# Side-chain replacements in a minibinder for a KaiC-like protein

The target is the KaiC-like domain-containing protein from Candidatus Woesearchaeota archaeon.

Target sequence: MEEHLRKKIEEVPKKGVILFICSPDRYNETRNFILKIWTETFSKRGIYLSLNRPYENLIQNFSQSKIDHSQLFFLDNVSRSESDVDNCYFLGSDLKKLHLSLCSSVKEKSPDFMLMDSLNDLFLEDENRAKKLLEEYIKKAKVNEINGLILLIKEPIIDEIIDVHKQDIDNVVEVY

Starting binder sequence: NKAERLEELFKKLLDEVPDPKEKEEFMKFFIPFMNAEDPNDEDYEDMFEVLEDLLEEYRKERR

Here is the predicted structure of the unmutated complex.
Amino acid sequence: MEEHLRKKIEEVPKKGVILFICSPDRYNETRNFILKIWTETFSKRGIYLSLNRPYENLIQNFSQSKIDHSQLFFLDNVSRSESDVDNCYFLGSDLKKLHLSLCSSVKEKSPDFMLMDSLNDLFLEDENRAKKLLEEYIKKAKVNEINGLILLIKEPIIDEIIDVHKQDIDNVVEVY
Amino acid sequence: NKAERLEELFKKLLDEVPDPKEKEEFMKFFIPFMNAEDPNDEDYEDMFEVLEDLLEEYRKERR
């Protein structure tokens, strides 16, 4: 991992709403750095909201990358599960369940931070629902004093998101 | 009582959800909120908004 990138992410305040914008080839590295810094370096507990990747794929990747995910609770908006898992809610691409579980999980788990990863595909599929989820996510982070992390892949639509929410986003970190 | 009003709203939502498996999932996600210590007024307002939006969506689909 590049020492410059690690230092750049490590120096970001561990409070407020932070937007990480990365190129596609830096996405996995950026995500992994965020998690190592927040959970290991600063000992924070978090909710990982996965919009694009199943919980099982994330856990496998984190194990291979030696990322300790024991401090994370997962909201998996991709998978449907047949069995209960203590550290994950499986939402099956159902935004109704996502909104309810996010509202409940914030109170149930009392996290130090949340990571939303990533809104890109939902914006393409259903822009209005993506905007509503983003507004709710930011509101929940601010109201509950949770460090709200947003990981996005750089695309033209992202500039509009930044313009609309720039008064609510406390830091922007670009990783290209 | 905000907790009682919220529980009544949730029950109305469940009445609109025909699939028993979906009802169980909504209950799984809702019950931890009701068991949390000291929800503040904004927590209740947020959950009311979520449940009212859901209820409206299910009622709209029946039309």

All structures and binding outcomes here come from computation, not from experiment.

## Step 1: L to E at position 54

Does L to E at position 54 hurt predicted binding?

Prediction: Yes, severely, so the starting design remains the incumbent. L54, in the binder's third helix, rests against target K96. Glutamate could in principle pair with that lysine, but the variant cannot be placed reliably on the target. This suggests that the site needs nonpolar packing more than another charge.

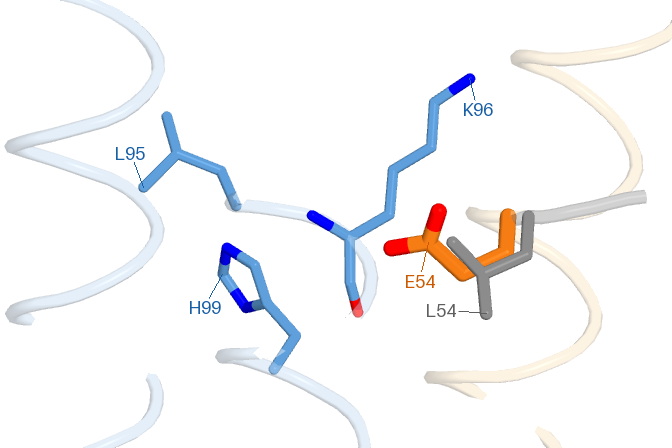
L to E at position 54, with the old side chain in gray, the new one in orange and target L95, K96 and H99 in blue. Here and below, any dashes link polar atoms that lie close in one sampled model; the text follows the consensus of the predictions, so the two can differ.

## Step 2: E to S at position 49

How does E to S at position 49 compare with the incumbent in modelled affinity?

Prediction: It is a close match and is not adopted. Binder E49, in helix 3, only grazes target K139, and the shorter serine makes no lasting contact. So marginal an interaction apparently costs little to lose.

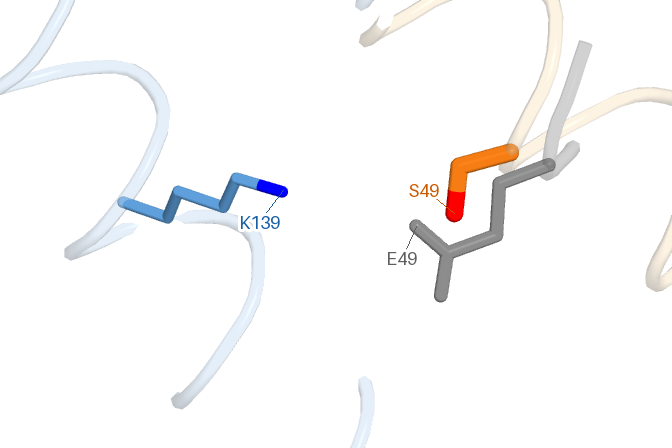
E to S at position 49, with target K139.

## Step 3: E to F at position 22

Does E to F at position 22 tend to improve or spoil computed binding?

Prediction: It spoils it badly, and the incumbent stays. E22, in the binder's second helix, lies near the similarly charged D94 of the target. Phenylalanine removes that repulsion, yet no dependable bound arrangement emerges. A bulky nonpolar ring probably suits this charged patch poorly.

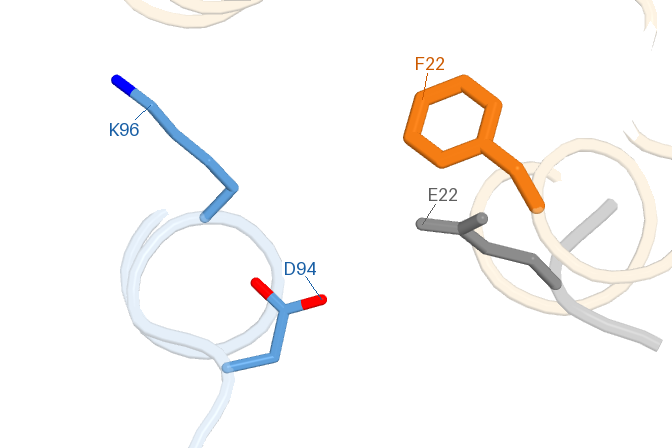
E to F at position 22, with target D94 and K96.

## Step 4: F to N at position 33

Does F to N at position 33 make the modelled association less stable?

Prediction: Yes, it becomes less stable, so phenylalanine stays. From helix 2, binder F33 lies against target S104 and K107 and forms a backbone hydrogen bond to S104. With asparagine, the binder's placement is uncertain. The small amide presumably cannot cover the target helix as the ring does.

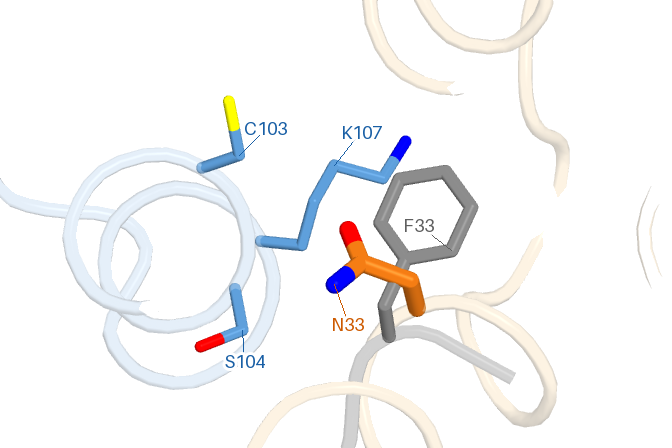
F to N at position 33, with target C103, S104 and K107.

## Step 5: F to N at position 29

Is it true that F to N at position 29 gives poorer predicted binding than the incumbent?

Prediction: Yes, and the replacement is dropped. Binder F29, in helix 2, nestles among target Y89, L91, K97, L100 and S101. Asparagine keeps the L100 contact and the backbone hydrogen bond to target S104, and it hydrogen bonds to S101, but it gives up the remaining packing. Elsewhere, binder E25 gains a salt bridge with target R80, while binder K28 leaves target Y89 and binder F33 loses its backbone bond. The polar gains seem insufficient to replace the ring.

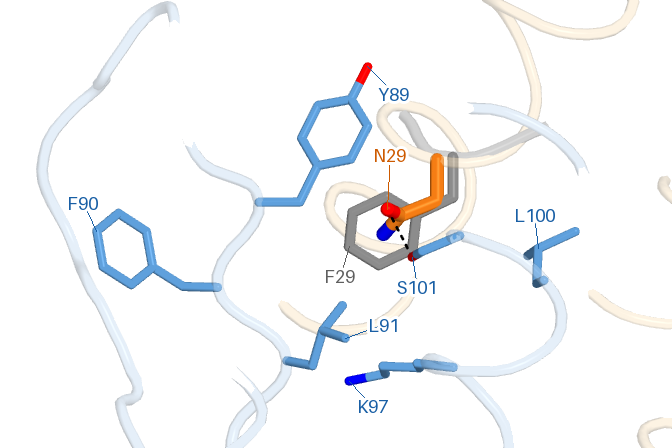
F to N at position 29, with target Y89, L91, K97, L100 and S101.

## Step 6: V to M at position 50

Is V to M at position 50 expected to hurt binding?

Prediction: Yes, it hurts, and valine is retained. Binder V50, in helix 3, sits against target H99 and L100, whereas the methionine variant yields no trustworthy complex. Both residues are nonpolar, so the likely problem is fitting a longer chain into this space.

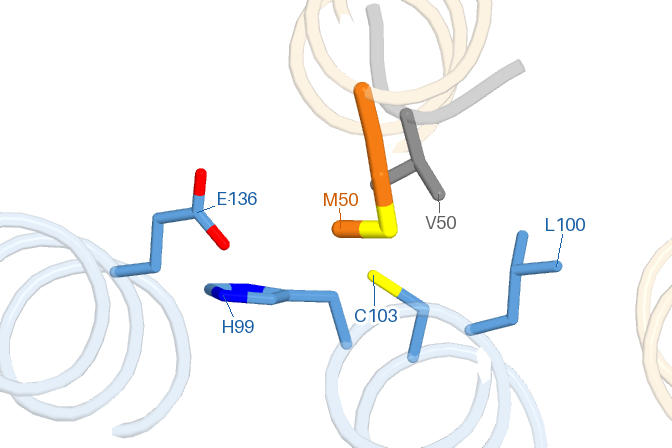
V to M at position 50, with target H99, L100, C103 and E136.

## Step 7: F to Q at position 26

How does F to Q at position 26 compare with the incumbent in predicted affinity?

Prediction: It falls far short and is discarded. In helix 2, binder F26 presses against target K97 and L100. With glutamine, no convincing binding geometry is found. A polar amide is probably a poor partner for the leucine and the hydrocarbon stem of the lysine.

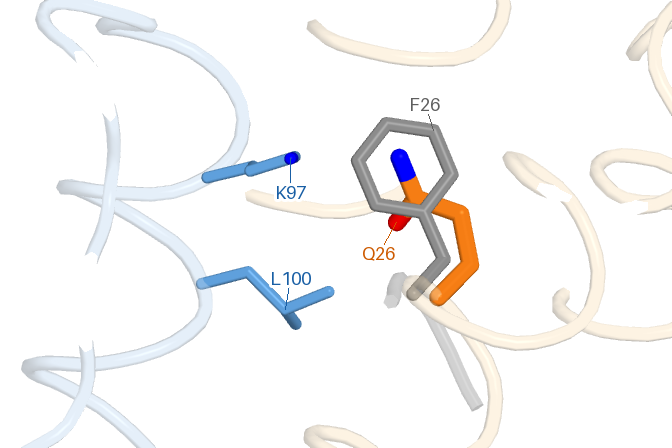
F to Q at position 26, with target K97 and L100.

## Step 8: E to D at position 25

Does E to D at position 25 tend to improve or spoil modelled binding?

Prediction: It tends to improve it, and this variant becomes the incumbent. Either acid at this helix 2 position lies against target K97 and forms a salt bridge with it, so the contacts do not explain the gain. The shorter aspartate may sacrifice less flexibility on pairing.

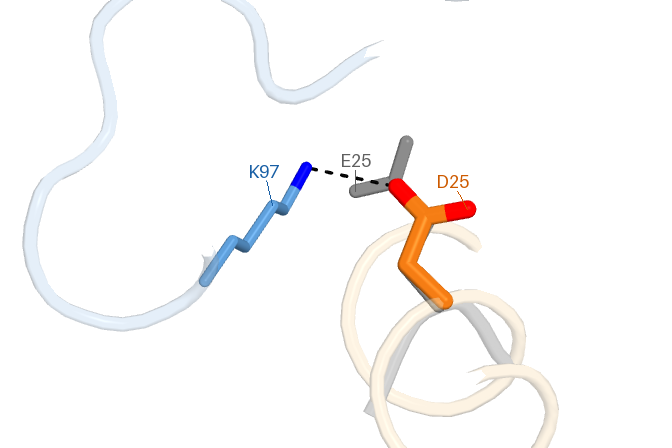
E to D at position 25, with target K97.

## Step 9: P to T at position 32

Does P to T at position 32 make the computed association less stable?

Prediction: No, stability is about the same, and proline stays. Binder P32, in helix 2, touches target E108, and threonine reaches target S104 as well. Binder K21 gains a hydrogen bond to the backbone of target E82, and binder D53 settles against target K132. However, binder F29 and F33 lose their backbone bonds to S104, and F29 parts from target K97. The gains and losses may cancel.

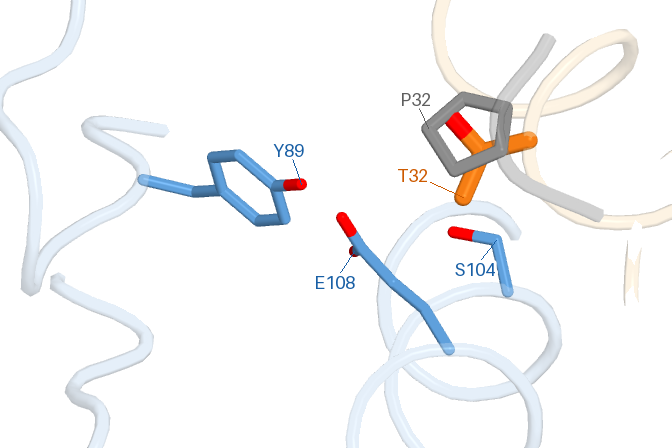
P to T at position 32, with target Y89, S104 and E108.

## Step 10: F to H at position 29

Would a colleague be justified in expecting poorer binding from F to H at position 29?

Prediction: Yes, computed binding weakens, and the incumbent stands. Histidine preserves most of the phenylalanine's contacts but loses target K97. Binder F30 now meets target L100, while binder D53 approaches the like charge of target E136. As with asparagine, a smaller, more polar residue seems less suited to this largely nonpolar site.

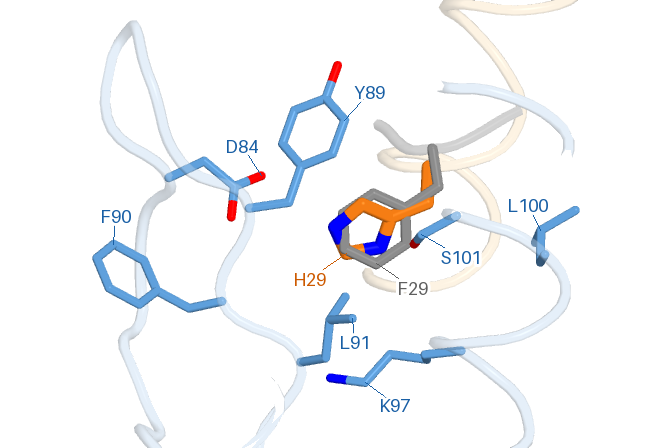
F to H at position 29, with target Y89, L91, K97, L100 and S101.

## Step 11: E to D at position 22

Does E to D at position 22 hurt predicted binding?

Prediction: No, it helps greatly, and D22 joins D25 in the incumbent. The acid remains close to target D94, but it now also lies against target K97 and forms a salt bridge with it. Binder V50 additionally reaches target C103. The shorter chain appears to position its charge well for the lysine, a pairing that glutamate missed and phenylalanine cannot make.

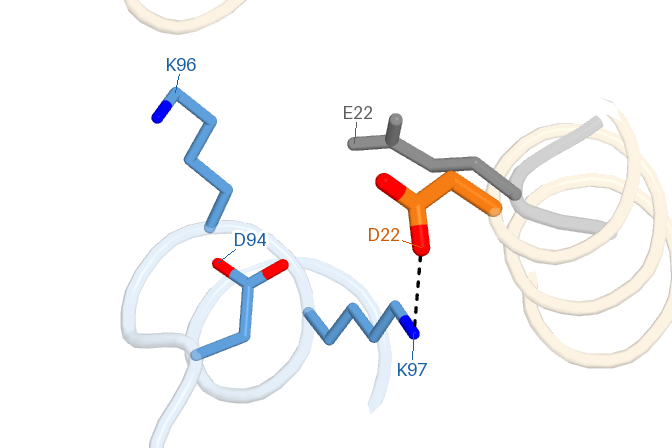
E to D at position 22, with target D94, K96 and K97.

## Step 12: D to E at position 43

How does D to E at position 43 compare with the incumbent in computed affinity?

Prediction: It outperforms the incumbent and is carried forward. Both acids at this helix 3 position rest against target K107 and form a salt bridge with it. The differences lie elsewhere: binder loop residue E37 gains a backbone hydrogen bond to K107, and binder F30 meets target L100. The extra length may let neighbouring parts settle while preserving the charge pair.

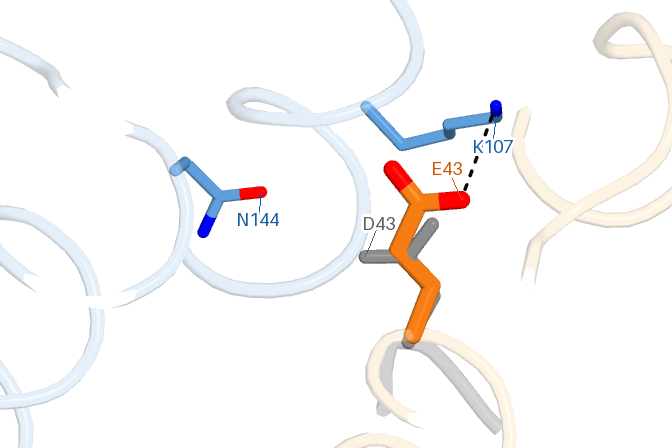
D to E at position 43, with target K107 and N144.

## Step 13: P to K at position 20

Does P to K at position 20 tend to improve or spoil predicted binding?

Prediction: It seems to do neither and is not kept. Neither residue at this helix 2 position engages the target consistently, which probably explains why the added charge matters so little.

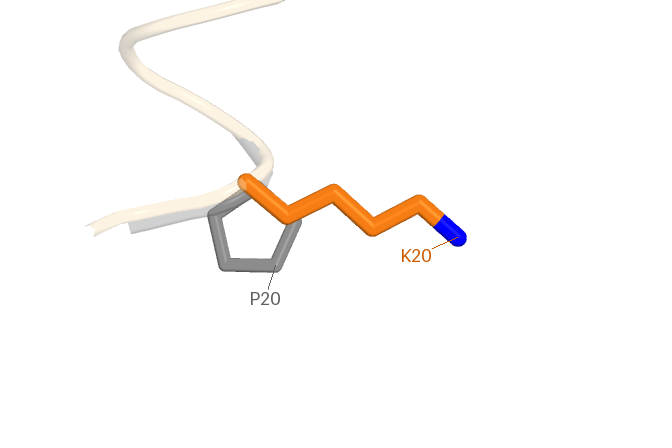
P to K at binder position 20, with no target residue near enough to draw.

## Step 14: P to T at position 32

With D22 and E43 now in the binder, does P to T at position 32 make the modelled association less stable?

Prediction: Yes, it becomes less stable, so proline remains. Threonine again touches target S104 as well as E108, binder D53 meets target K132, and binder F29 and F33 lose their backbone bonds to S104. This time binder F30 also loses target L100, and binder K21 gains no hydrogen bond. Those differences may explain why a previously neutral replacement now carries a cost.

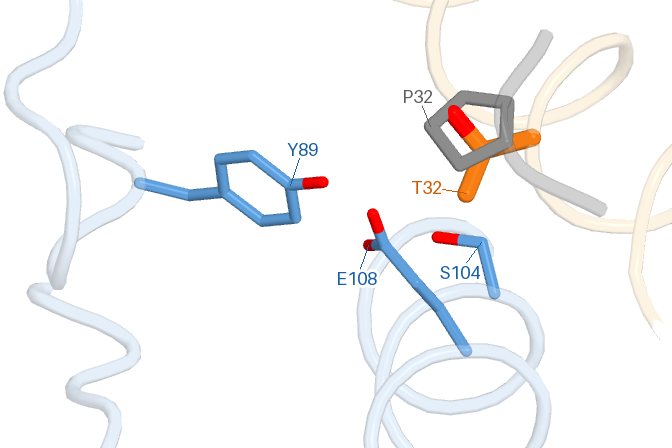
P to T at position 32, with target Y89, S104 and E108.

## Step 15: N to G at position 1

Is it true that N to G at position 1 gives poorer computed binding than the incumbent?

Prediction: No, the two are comparable, and the incumbent is unchanged. This residue begins the binder's chain in a loop, where neither asparagine nor glycine holds a contact with the target.

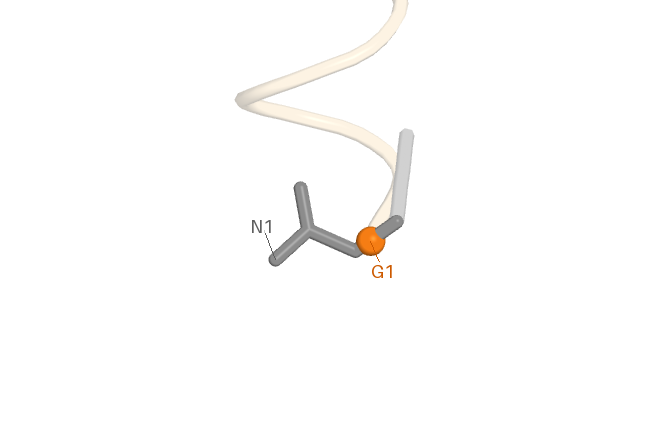
N to G at binder position 1, with no target residue close enough to show.

## Step 16: F to R at position 10

Does F to R at position 10 hurt modelled binding?

Prediction: Yes, by a wide margin, and it is rejected. Binder F10, in helix 1, merely brushes target L100, and arginine makes no persistent contact. Yet binder F33 loses its backbone bond to target S104, binder A36 and E37 lose target K107, and binder D25 nears the like-charged target D84. New packing of binder K21 with target E82 and binder F29 with S104 apparently does not compensate. These scattered shifts suggest that F10 supports the binder's core, where a charge would disturb the helices.

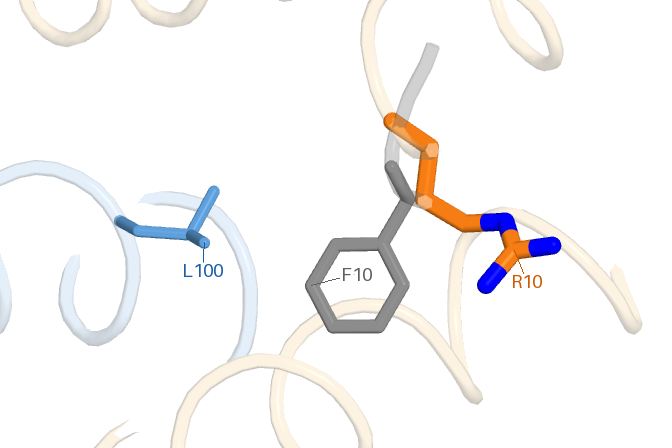
F to R at position 10, with target L100.

## Step 17: R to Q at position 63

How does R to Q at position 63 compare with the incumbent in expected affinity?

Prediction: It matches closely, and arginine stays. Neither residue at the binder's C-terminal end maintains contact with the target, so this charge appears dispensable.

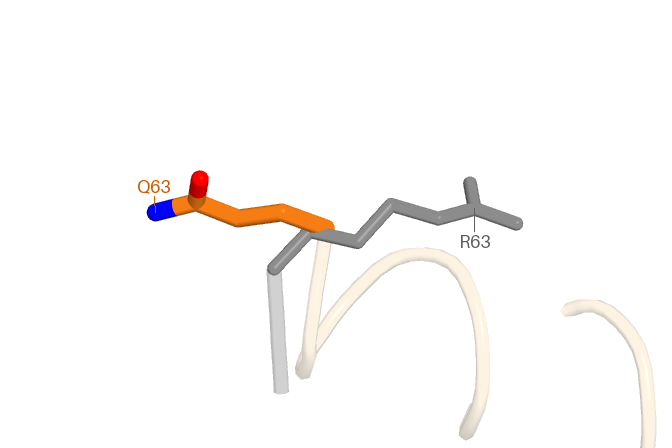
R to Q at binder position 63, with no target residue within drawing range.

## Step 18: F to H at position 29

In the present incumbent, does F to H at position 29 tend to improve or spoil predicted binding?

Prediction: It tends to spoil it, as before, and is set aside. Histidine retains target Y89, L100 and S101 and the backbone bond to S104, and it adds a hydrogen bond to S101. It loses target L91 and K97, while binder E42 separates from target V143. Again, a new polar bond seems not to repay lost packing.

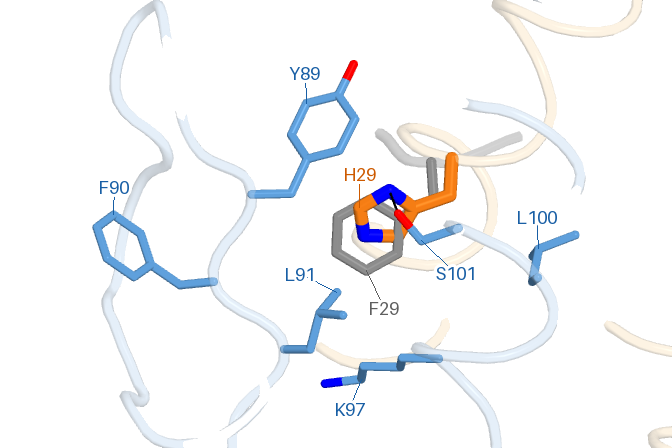
F to H at position 29, with target Y89, L91, K97, L100 and S101.

## Step 19: E to V at position 57

Does E to V at position 57 make the computed association less stable?

Prediction: No, stability is about the same, and glutamate is retained. Binder E57, in helix 3, leans on target K96, which valine scarcely reaches. Binder E61 also loses its salt bridge to K96, and binder F30 loses target L100. The contacts do not explain why these losses are tolerated.

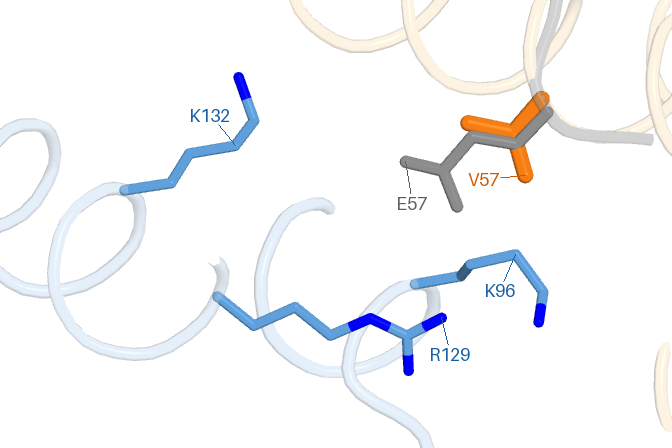
E to V at position 57, with target K96, R129 and K132.

## The resulting design

The best design combines E to D at position 22, E to D at position 25 and D to E at position 43. Its predicted binding is far better than that of the start, and its interface is modelled with confidence.

Final binder sequence: NKAERLEELFKKLLDEVPDPKDKEDFMKFFIPFMNAEDPNDEEYEDMFEVLEDLLEEYRKERR

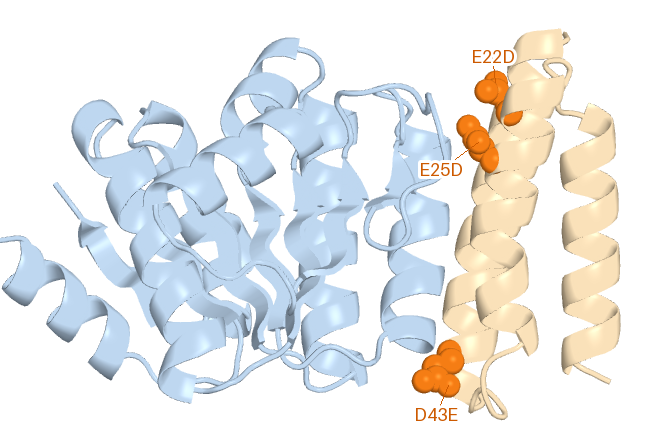
The whole final complex, with the target in pale blue, the binder in pale orange and the changed side chains D22, D25 and E43 as orange spheres.

## What this target wants from a binder

The predictions favor a nonpolar centre built from binder helices 2 and 3. Phenylalanines at positions 26, 29 and 33 cover the target from Y89 and L91 across K97 and L100 to S104 and K107. Compact binder V50 fits against target H99, L100 and C103, and binder L54 lies against target K96. Binder M47 also sits in this centre, although its role is untested. Binder F10 is worth keeping, probably as support for the fold.

Around that centre, the predictions favor acids whose length suits the target's lysines: aspartate at binder positions 22 and 25 for K97, and glutamate at 43 for K107. Binder positions 1, 20, 49, 57 and 63 tolerate the replacements tried, without predicted gain.

The predictions argue against polar replacements for the binder's F10, F26, F29, F33 and L54, even when a new hydrogen bond forms, as it can at position 29. They also disfavor methionine at 50, phenylalanine at 22 and, once all three acid replacements are in place, threonine at 32.